The starting design is an antibody Fv modelled against PduU, a bacterial microcompartment shell protein from Salmonella typhi.

Target: MERQPTTDRMIQEYVPGKQVTLAHLIANPGKDLFKKLGLQDAVSAIGILTITPSEASIIACDIATKSGAVEIGFLDRFTGAVVLTGDVSAVEYALKQVTRTLGEMMQFTTCSITRT

Starting design: VH: QVQLVQSGAEVKKPGASVKVSCKASGYDFNYYSINWVRQATGQGLEWMGWITIFTGLTGYAQKFQGRVTMTRNTSISTAYMELSSLRSEDTAVYYCARLALQGRDFFLDYWGQGTTVTVSS VL: QSVLTQPPSVSAAPGQKVTISCSGSSSNIGRGGVSWYQQLPGTAPKLLIYDNSTRPSGIPDRFSGSKSGTSATLGITGLQTGDEADYYCGTQNGPSRKTWVFGGGTKLTVL

Predicted structure:
Amino acid sequence: MERQPTTDRMIQEYVPGKQVTLAHLIANPGKDLFKKLGLQDAVSAIGILTITPSEASIIACDIATKSGAVEIGFLDRFTGAVVLTGDVSAVEYALKQVTRTLGEMMQFTTCSITRT
Amino acid sequence: QVQLVQSGAEVKKPGASVKVSCKASGYDFNYYSINWVRQATGQGLEWMGWITIFTGLTGYAQKFQGRVTMTRNTSISTAYMELSSLRSEDTAVYYCARLALQGRDFFLDYWGQGTTVTVSS
Amino acid sequence: QSVLTQPPSVSAAPGQKVTISCSGSSSNIGRGGVSWYQQLPGTAPKLLIYDNSTRPSGIPDRFSGSKSGTSATLGITGLQTGDEADYYCGTQNGPSRKTWVFGGGTKLTVL
Repeated sequence: MERQPTTDRMIQEYVPGKQVTLAHLIANPGKDLFKKLGLQDAVSAIGILTITPSEASIIACDIATKSGAVEIGFLDRFTGAVVLTGDVSAVEYALKQVTRTLGEMMQFTTCSITRT
Repeated sequence: QVQLVQSGAEVKKPGASVKVSCKASGYDFNYYSINWVRQATGQGLEWMGWITIFTGLTGYAQKFQGRVTMTRNTSISTAYMELSSLRSEDTAVYYCARLALQGRDFFLDYWGQGTTVTVSS
Repeated sequence: QSVLTQPPSVSAAPGQKVTISCSGSSSNIGRGGVSWYQQLPGTAPKLLIYDNSTRPSGIPDRFSGSKSGTSATLGITGLQTGDEADYYCGTQNGPSRKTWVFGGGTKLTVL
């Protein structure tokens, strides 16, 4: 699934500082969307995070799953992509807890949680 | 290369406490949790609890609640497990292990070498 | 008594195949993935399989894993005397998935 493109200029670029570059909630996703994401069951909400450095996605998922009733839809620790699933309120709470913890305790630059 | 190196063997009397250390290297210690697992001679693995390194939050198995304390010092990349009110049945090898995640699940990908704790009168 | 049930022992001759089962429930294996650990005599456990069937780097492909429903299976082909060890399945447990559980372990003897 994951091949870094050679045009990424990995040799000449430094990984950005500690950052949550995306935090997004999809409420009541359509059937096509959850199937395209490889989710087995229909879900009430999907949470999406992208995190740099990508290894920090591991602690982000650990915080999320221990904070509330969410499941991991997918994590790729090499790209920093995280997909969470659960009820709307549970996913929203988990996204808030992850961004708050990373921002306040681990000095990540965070972003607003966006919603569709 | 990821390594977890634990403190040496301990001999304790009943009623005492023991504190085992686990020094991590080869990765960013703050991005993982450390789990503690013990194994009495001839027995299976028994999970004791976890500590999320950067936040310091812990979760303990019910059996050990009230007797175990898990801590860490991030400046020296070291996790600790302290077990108090020791009994002979606490004689075991104690392991630290790093909790990792890929895809949809967590797993214990690297383990310390183990610390033998013997409780005898 | 373990939440995850494994046979206490299995045996087979060198070159043969063996499977080790791990039976759980909907609150553990049924919800998530299973990892397998090899513990050679006198050593710490080592991760052998994670996420049901994925081998970490350095684990030969004669080790395989699978999951069906609330059960998981470790398969070992081309048995070697060096495979003689205790094998444990492990997974997160409970409604909140905040705890960890291991199977009781399976002693593999290579005769």

Numbering is sequential along each chain, and binder residues are marked heavy or light. CDR-H1 and CDR-H2 lie against target helices bearing E55, I59, D62, K66, M105 and M106. CDR-H3 follows the target strand from I72 to D76, while light R31 and light R97 form salt bridges with target E71. None of these binders was made or assayed, so structures and outcomes alike are predictions.

## Round 1

What do heavy F54->Y/F106->Y, in CDR-H2 and CDR-H3, do to the starting design?

Prediction: The pair is expected to be neutral and is not kept. Heavy Y54 retains target M105 and M106 and adds I59, but heavy Y106 only grazes target I72, where phenylalanine rested against both I72 and D62. Gains and losses may cancel.

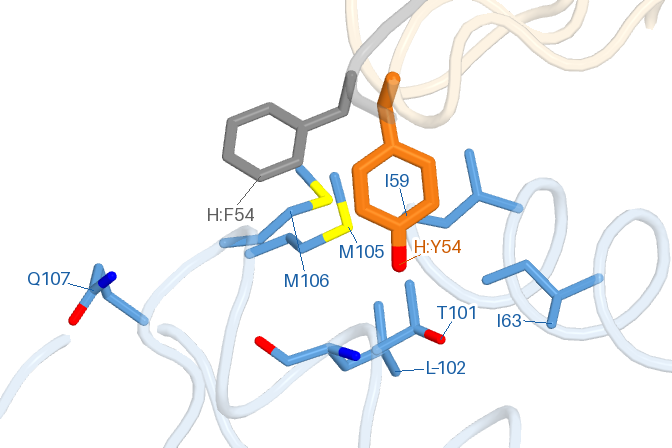
Heavy F54->Y near target I59, M105 and M106, with the old side chain gray, the new one orange and target residues blue. Here and below, any dashes link polar atoms that lie close in one sampled model; a bond that most other predictions lack is treated as absent in the text.

## Round 2

How does heavy Y31->I fare in CDR-H1?

Prediction: It ranks about the same, so tyrosine stays. Isoleucine gives up target P53, A56, M106 and F108 and settles against E55, I58 and I59. New packing by heavy F54 on target I59 and I63 may offset the smaller footprint.

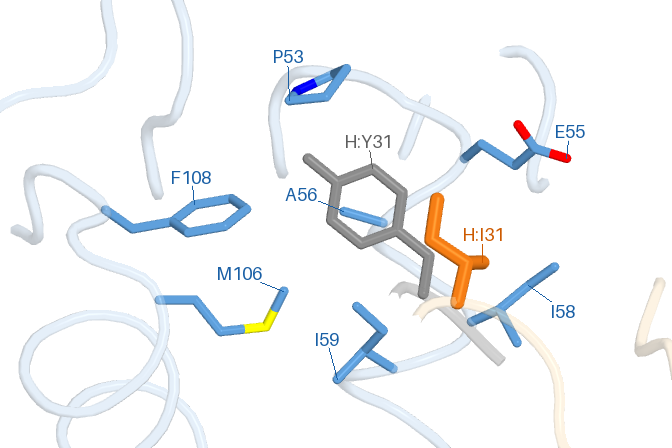
Heavy Y31->I among target P53, E55, I58, I59 and F108.

## Round 3

What follows from heavy R104->T/F106->I in CDR-H3?

Prediction: Predicted affinity is far lower, and the pair is dropped. Heavy R104 hydrogen-bonds to the target backbone at G38 and G73, while heavy F106 covers target D62 and I72. Shorter, branched side chains may not reach these partners, but the variant cannot be placed reliably and neither substitution is isolated.

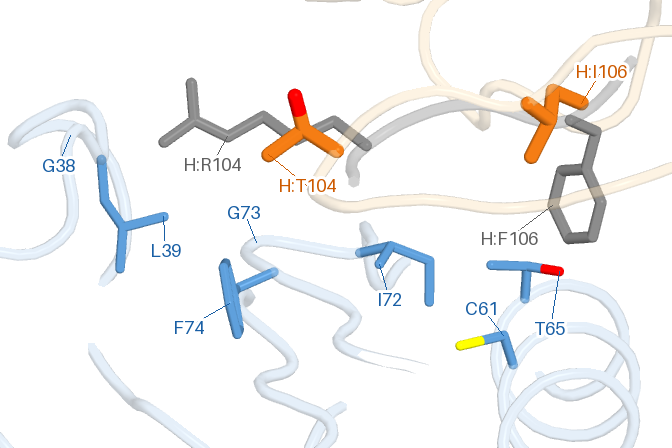
Heavy R104->T/F106->I near target G38, I72 and G73.

## Round 4

Do heavy L99->M/F106->Y, both in CDR-H3, help or hurt?

Prediction: They are expected to hurt and are set aside. Heavy L99 only brushes target I58, D62 and K66, whereas heavy F106 sits firmly against the target. With no dependable model of the variant, its new contacts are unknown.

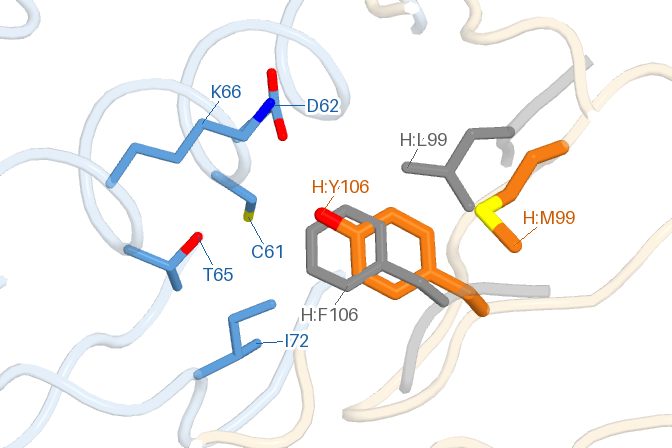
Heavy L99->M/F106->Y near target D62, K66 and I72.

## Round 5

What does heavy F106->Y do alone?

Prediction: It ranks worse, so phenylalanine remains. The added hydroxyl may be awkward to accommodate beside target D62 and I72, though the pose is uncertain. This substitution could account for round 4, but its neutral pairing in round 1 suggests that context matters.

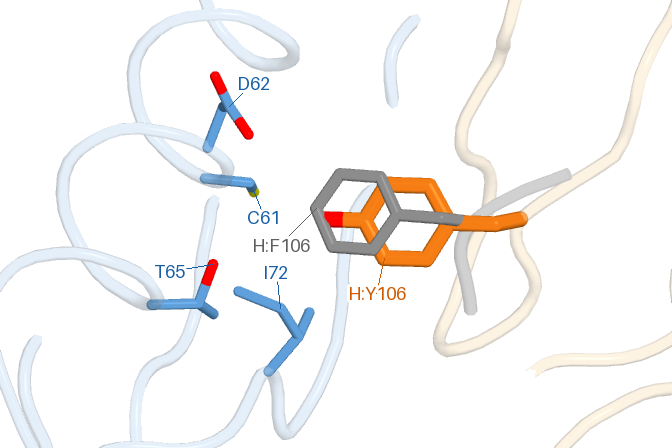
Heavy F106->Y beside target C61, D62, T65 and I72.

## Round 6

How do light R31->K/R97->H, in CDR-L1 and CDR-L3, compare with the two arginines?

Prediction: Predicted affinity increases, and this becomes the working design. Light K31 preserves the salt bridge to target E71. Light H97 exchanges its bridge for a hydrogen bond to E71 and rests on target T65. The compact ring may fit this spot better, although the gain belongs to the pair.

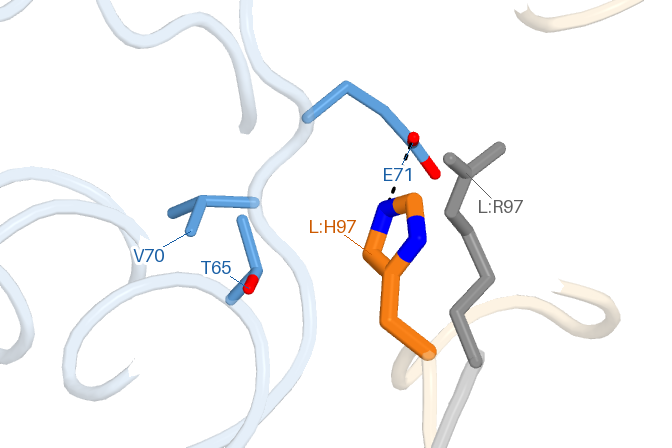
Light R97->H beside target T65, V70 and E71.

## Round 7

What happens with heavy F106->Y / light H97->R?

Prediction: The combination is predicted to be deleterious and is not retained. Heavy Y106 trades packing on target I72 for glancing contacts. Light R97 loses histidine's hold on target T65 and E71 and finds no stable partner. Either loss could contribute.

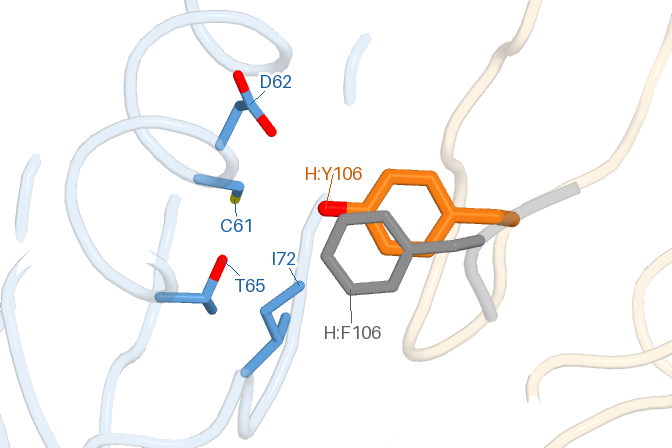
Heavy F106->Y near target D62, T65 and I72.

## Round 8

What is the effect of heavy T52->N/A100->L, in CDR-H2 and CDR-H3?

Prediction: The variant ranks far worse, leaving the working design unchanged. Heavy T52 suits a mixed surface, touching nonpolar target I59 while hydrogen-bonding to D62. Heavy A100 skims target I58 and R77. Asparagine lacks threonine's methyl group and leucine may crowd the loop, but no reliable pose supports either explanation.

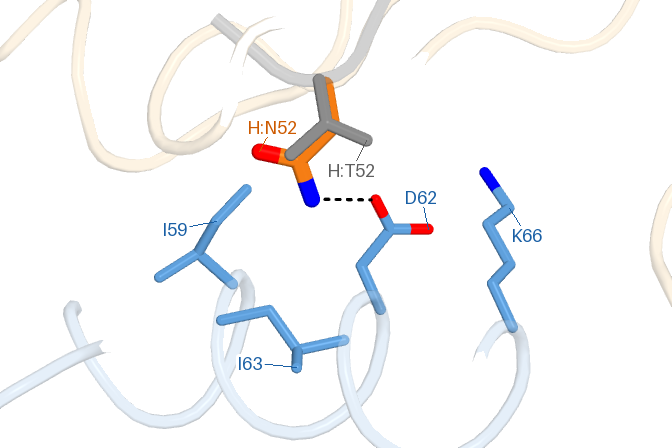
Heavy T52->N near target I59, D62, I63 and K66.

## Round 9

Where does heavy F54->Y / light H97->R rank?

Prediction: It ranks worse and is discarded. Heavy Y54 keeps target T101 and M106, exchanging M105 for I59 and I63. Light R97 again lets go of target T65 and E71, which makes it the likelier cause.

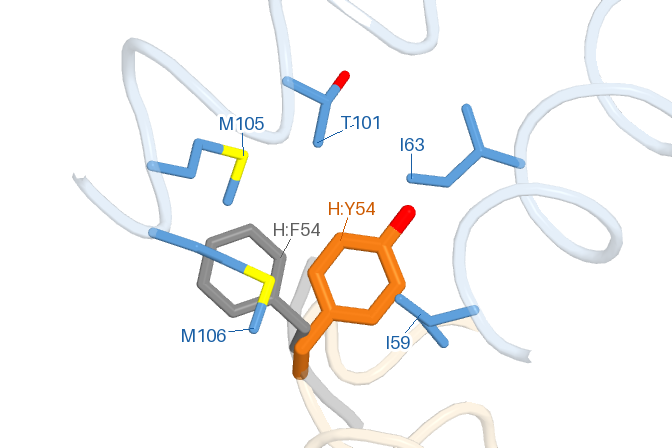
Heavy F54->Y among target I59, I63, T101, M105 and M106.

## Round 10

How does heavy F106->Y fare alone, now that light K31 and light H97 are present?

Prediction: It is predicted to be neutral and is not adopted. Either ring lies against target I72. New contacts from light P95 to target T65 and E71 may balance heavy-chain losses at target I59 and D62. The round 7 variant differs from this one only by light H97->R, which supports a preference for histidine there.

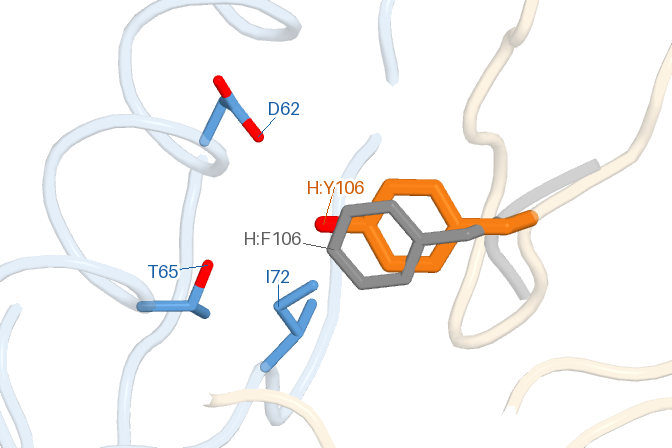
Heavy F106->Y with target D62, T65 and I72.

## Round 11

What does heavy G103->W do in CDR-H3?

Prediction: Predicted affinity is probably lower, so glycine stays. Tryptophan keeps the backbone hydrogen bond to target L75 and adds packing on F74 and D76, but heavy Q102 loses its own bond to that L75 backbone. The bulkier residue may strain a loop shape that glycine adopts easily.

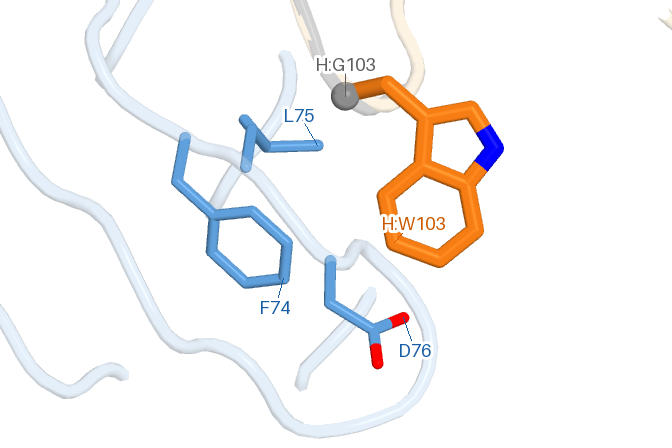
Heavy G103->W beside target F74, L75 and D76.

## Round 12

What comes of light S96->N/H97->R in CDR-L3?

Prediction: Predicted affinity decreases, and neither is carried forward. Light N96 loses serine's faint contact with target T65. Light R97 does form a salt bridge with target E71 here, but lacks histidine's packing on T65. All three returns to arginine share that loss, suggesting that shape matters more than charge at this position.

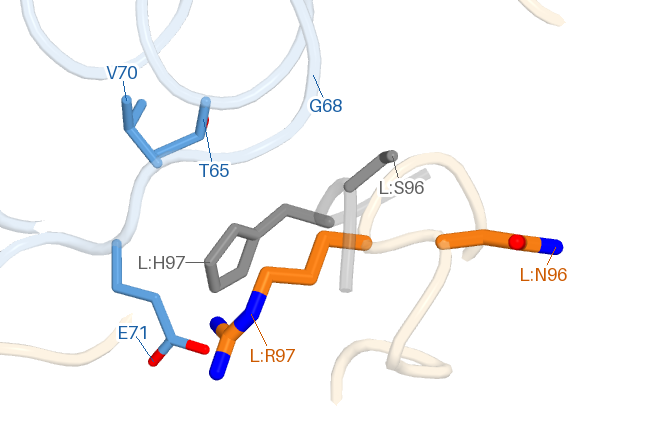
Light S96->N/H97->R near target T65, G68, V70 and E71.

## Round 13

How do heavy S33->N/L99->D, in CDR-H1 and CDR-H3, affect the design?

Prediction: They are expected to hurt badly and are rejected. Heavy S33 hydrogen-bonds to target D62, and heavy L99 lies at the edge of target I58, D62 and K66. Aspartate could be repelled by D62 or costly to bury, and asparagine may not fit serine's space. The variant's placement is too uncertain to tell.

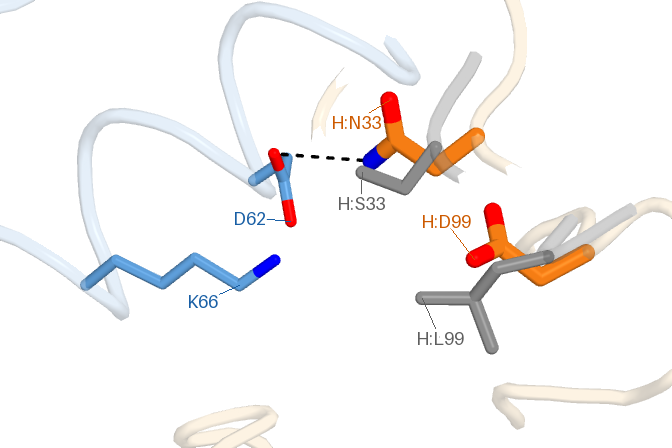
Heavy S33->N/L99->D near target D62 and K66.

## Round 14

What does heavy L57->D do in CDR-H2?

Prediction: It is predicted to be beneficial and joins the working design. Neither side chain holds a steady target contact in this comparison, so contacts do not explain the gain. Longer-range attraction to target K66 is one possibility.

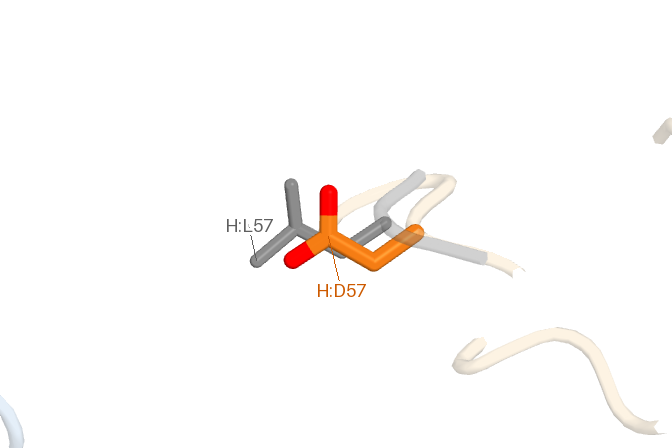
Heavy L57->D, with no target residue close enough to draw.

## Round 15

How does heavy F54->Y / light K31->R compare with the working design?

Prediction: Predicted affinity is about the same, and the pair is left out. Heavy Y54 keeps target M105 and M106 and adds a hydrogen bond to the M105 backbone, perhaps offset by heavy R104 losing its bonds to target G38 and G73. Either basic residue at light position 31 pairs with target E71.

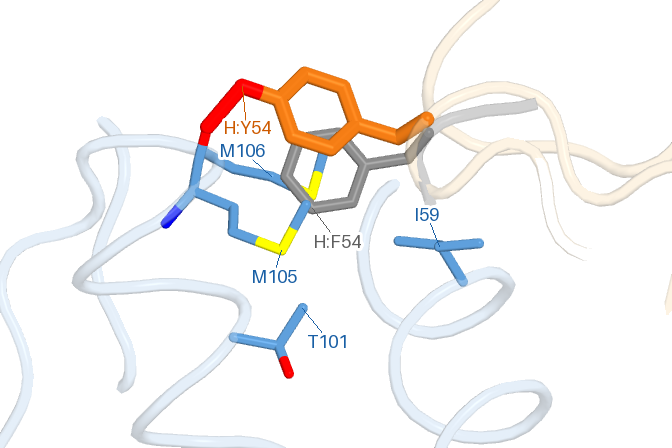
Heavy F54->Y near target I59, T101, M105 and M106.

## Round 16

What is the result of heavy N30->L/Q102->W, in CDR-H1 and CDR-H3?

Prediction: The variant ranks level with the working design, which stands. Heavy L30 leans on target M106, which asparagine scarcely reaches. Heavy W102 replaces hydrogen bonds to target L75, D76 and R77 with packing on R77 and F78. Added nonpolar contact may just repay the lost bonds.

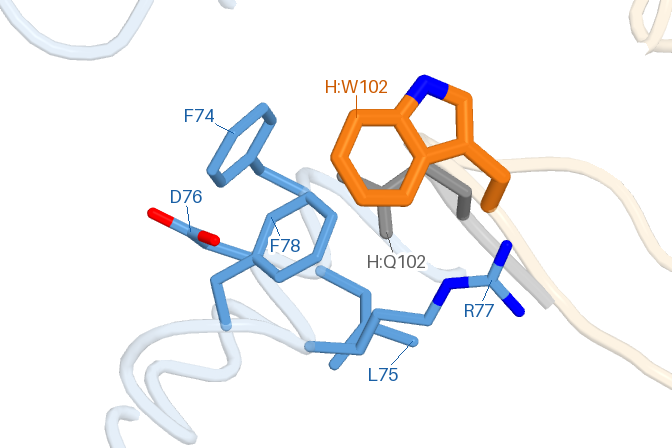
Heavy Q102->W beside target L75, D76, R77 and F78.

## Round 17

What do heavy N30->I/T55->D do in CDR-H1 and CDR-H2?

Prediction: Predicted affinity is far higher, and both are kept. Heavy I30 gives target M106 a nonpolar partner. Where heavy T55 only grazes target T101, aspartate forms a salt bridge with target K66, despite the nearby negative charge of D62. Heavy F54 also gains target I59 and I63, although heavy S33 loses its bond to target D62. Packing and charge pairing plausibly both contribute, but neither substitution is tested alone.

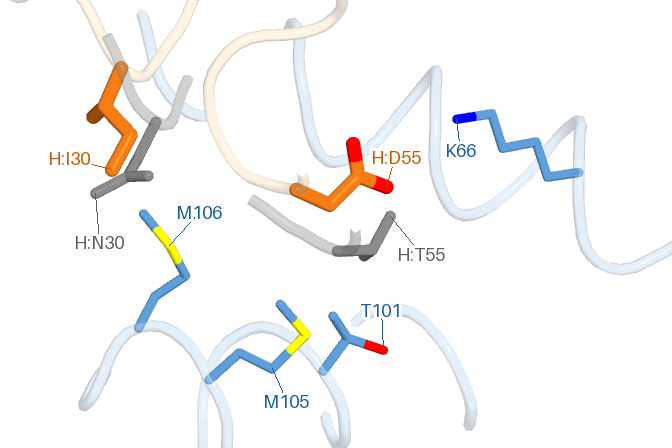
Heavy N30->I/T55->D near target K66, T101, M105 and M106.

## The resulting design

The round 17 design is the best overall and ranks far better than the start. It carries heavy N30->I/T55->D/L57->D and light R31->K/R97->H, and its interface is modelled with confidence.

Final design: VH: QVQLVQSGAEVKKPGASVKVSCKASGYDFIYYSINWVRQATGQGLEWMGWITIFDGDTGYAQKFQGRVTMTRNTSISTAYMELSSLRSEDTAVYYCARLALQGRDFFLDYWGQGTTVTVSS VL: QSVLTQPPSVSAAPGQKVTISCSGSSSNIGKGGVSWYQQLPGTAPKLLIYDNSTRPSGIPDRFSGSKSGTSATLGITGLQTGDEADYYCGTQNGPSHKTWVFGGGTKLTVL

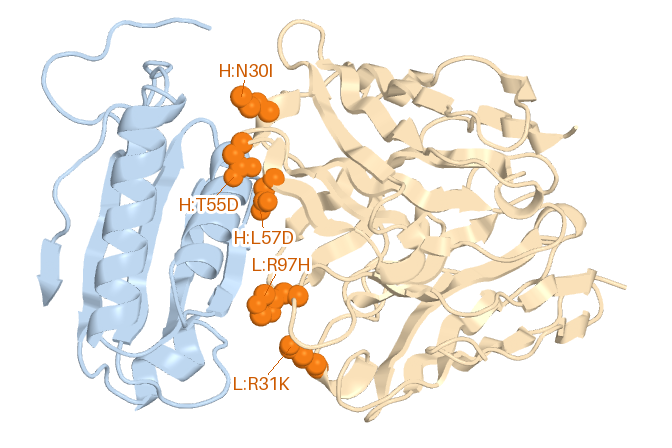
The final complex, with the target pale blue, the binder pale orange and side chains that differ from the start as orange spheres.

On the target's helices, the predictions favor nonpolar side chains at heavy 30 and 54 against the patch formed by target I59, I63, M105 and M106. Tyrosine or isoleucine serves at heavy 31, beside the hydrogen bond from heavy Y32 to target E55. Aspartates suit heavy 55 and 57, both of which pair with target K66 in the final model.

Along the target strand, the favored CDR-H3 keeps heavy L101 and F106 for packing, and heavy Q102, G103 and R104 for hydrogen bonds to the target backbone. Histidine is preferred to arginine at light 97, although its contacts with target T65 and E71 are not evident in the final model.

The predictions give no reason to put tyrosine at heavy 106 and probably disfavor tryptophan at heavy 103. They argue most strongly against heavy R104->T/F106->I, heavy T52->N/A100->L and heavy S33->N/L99->D, each judged only as a pair.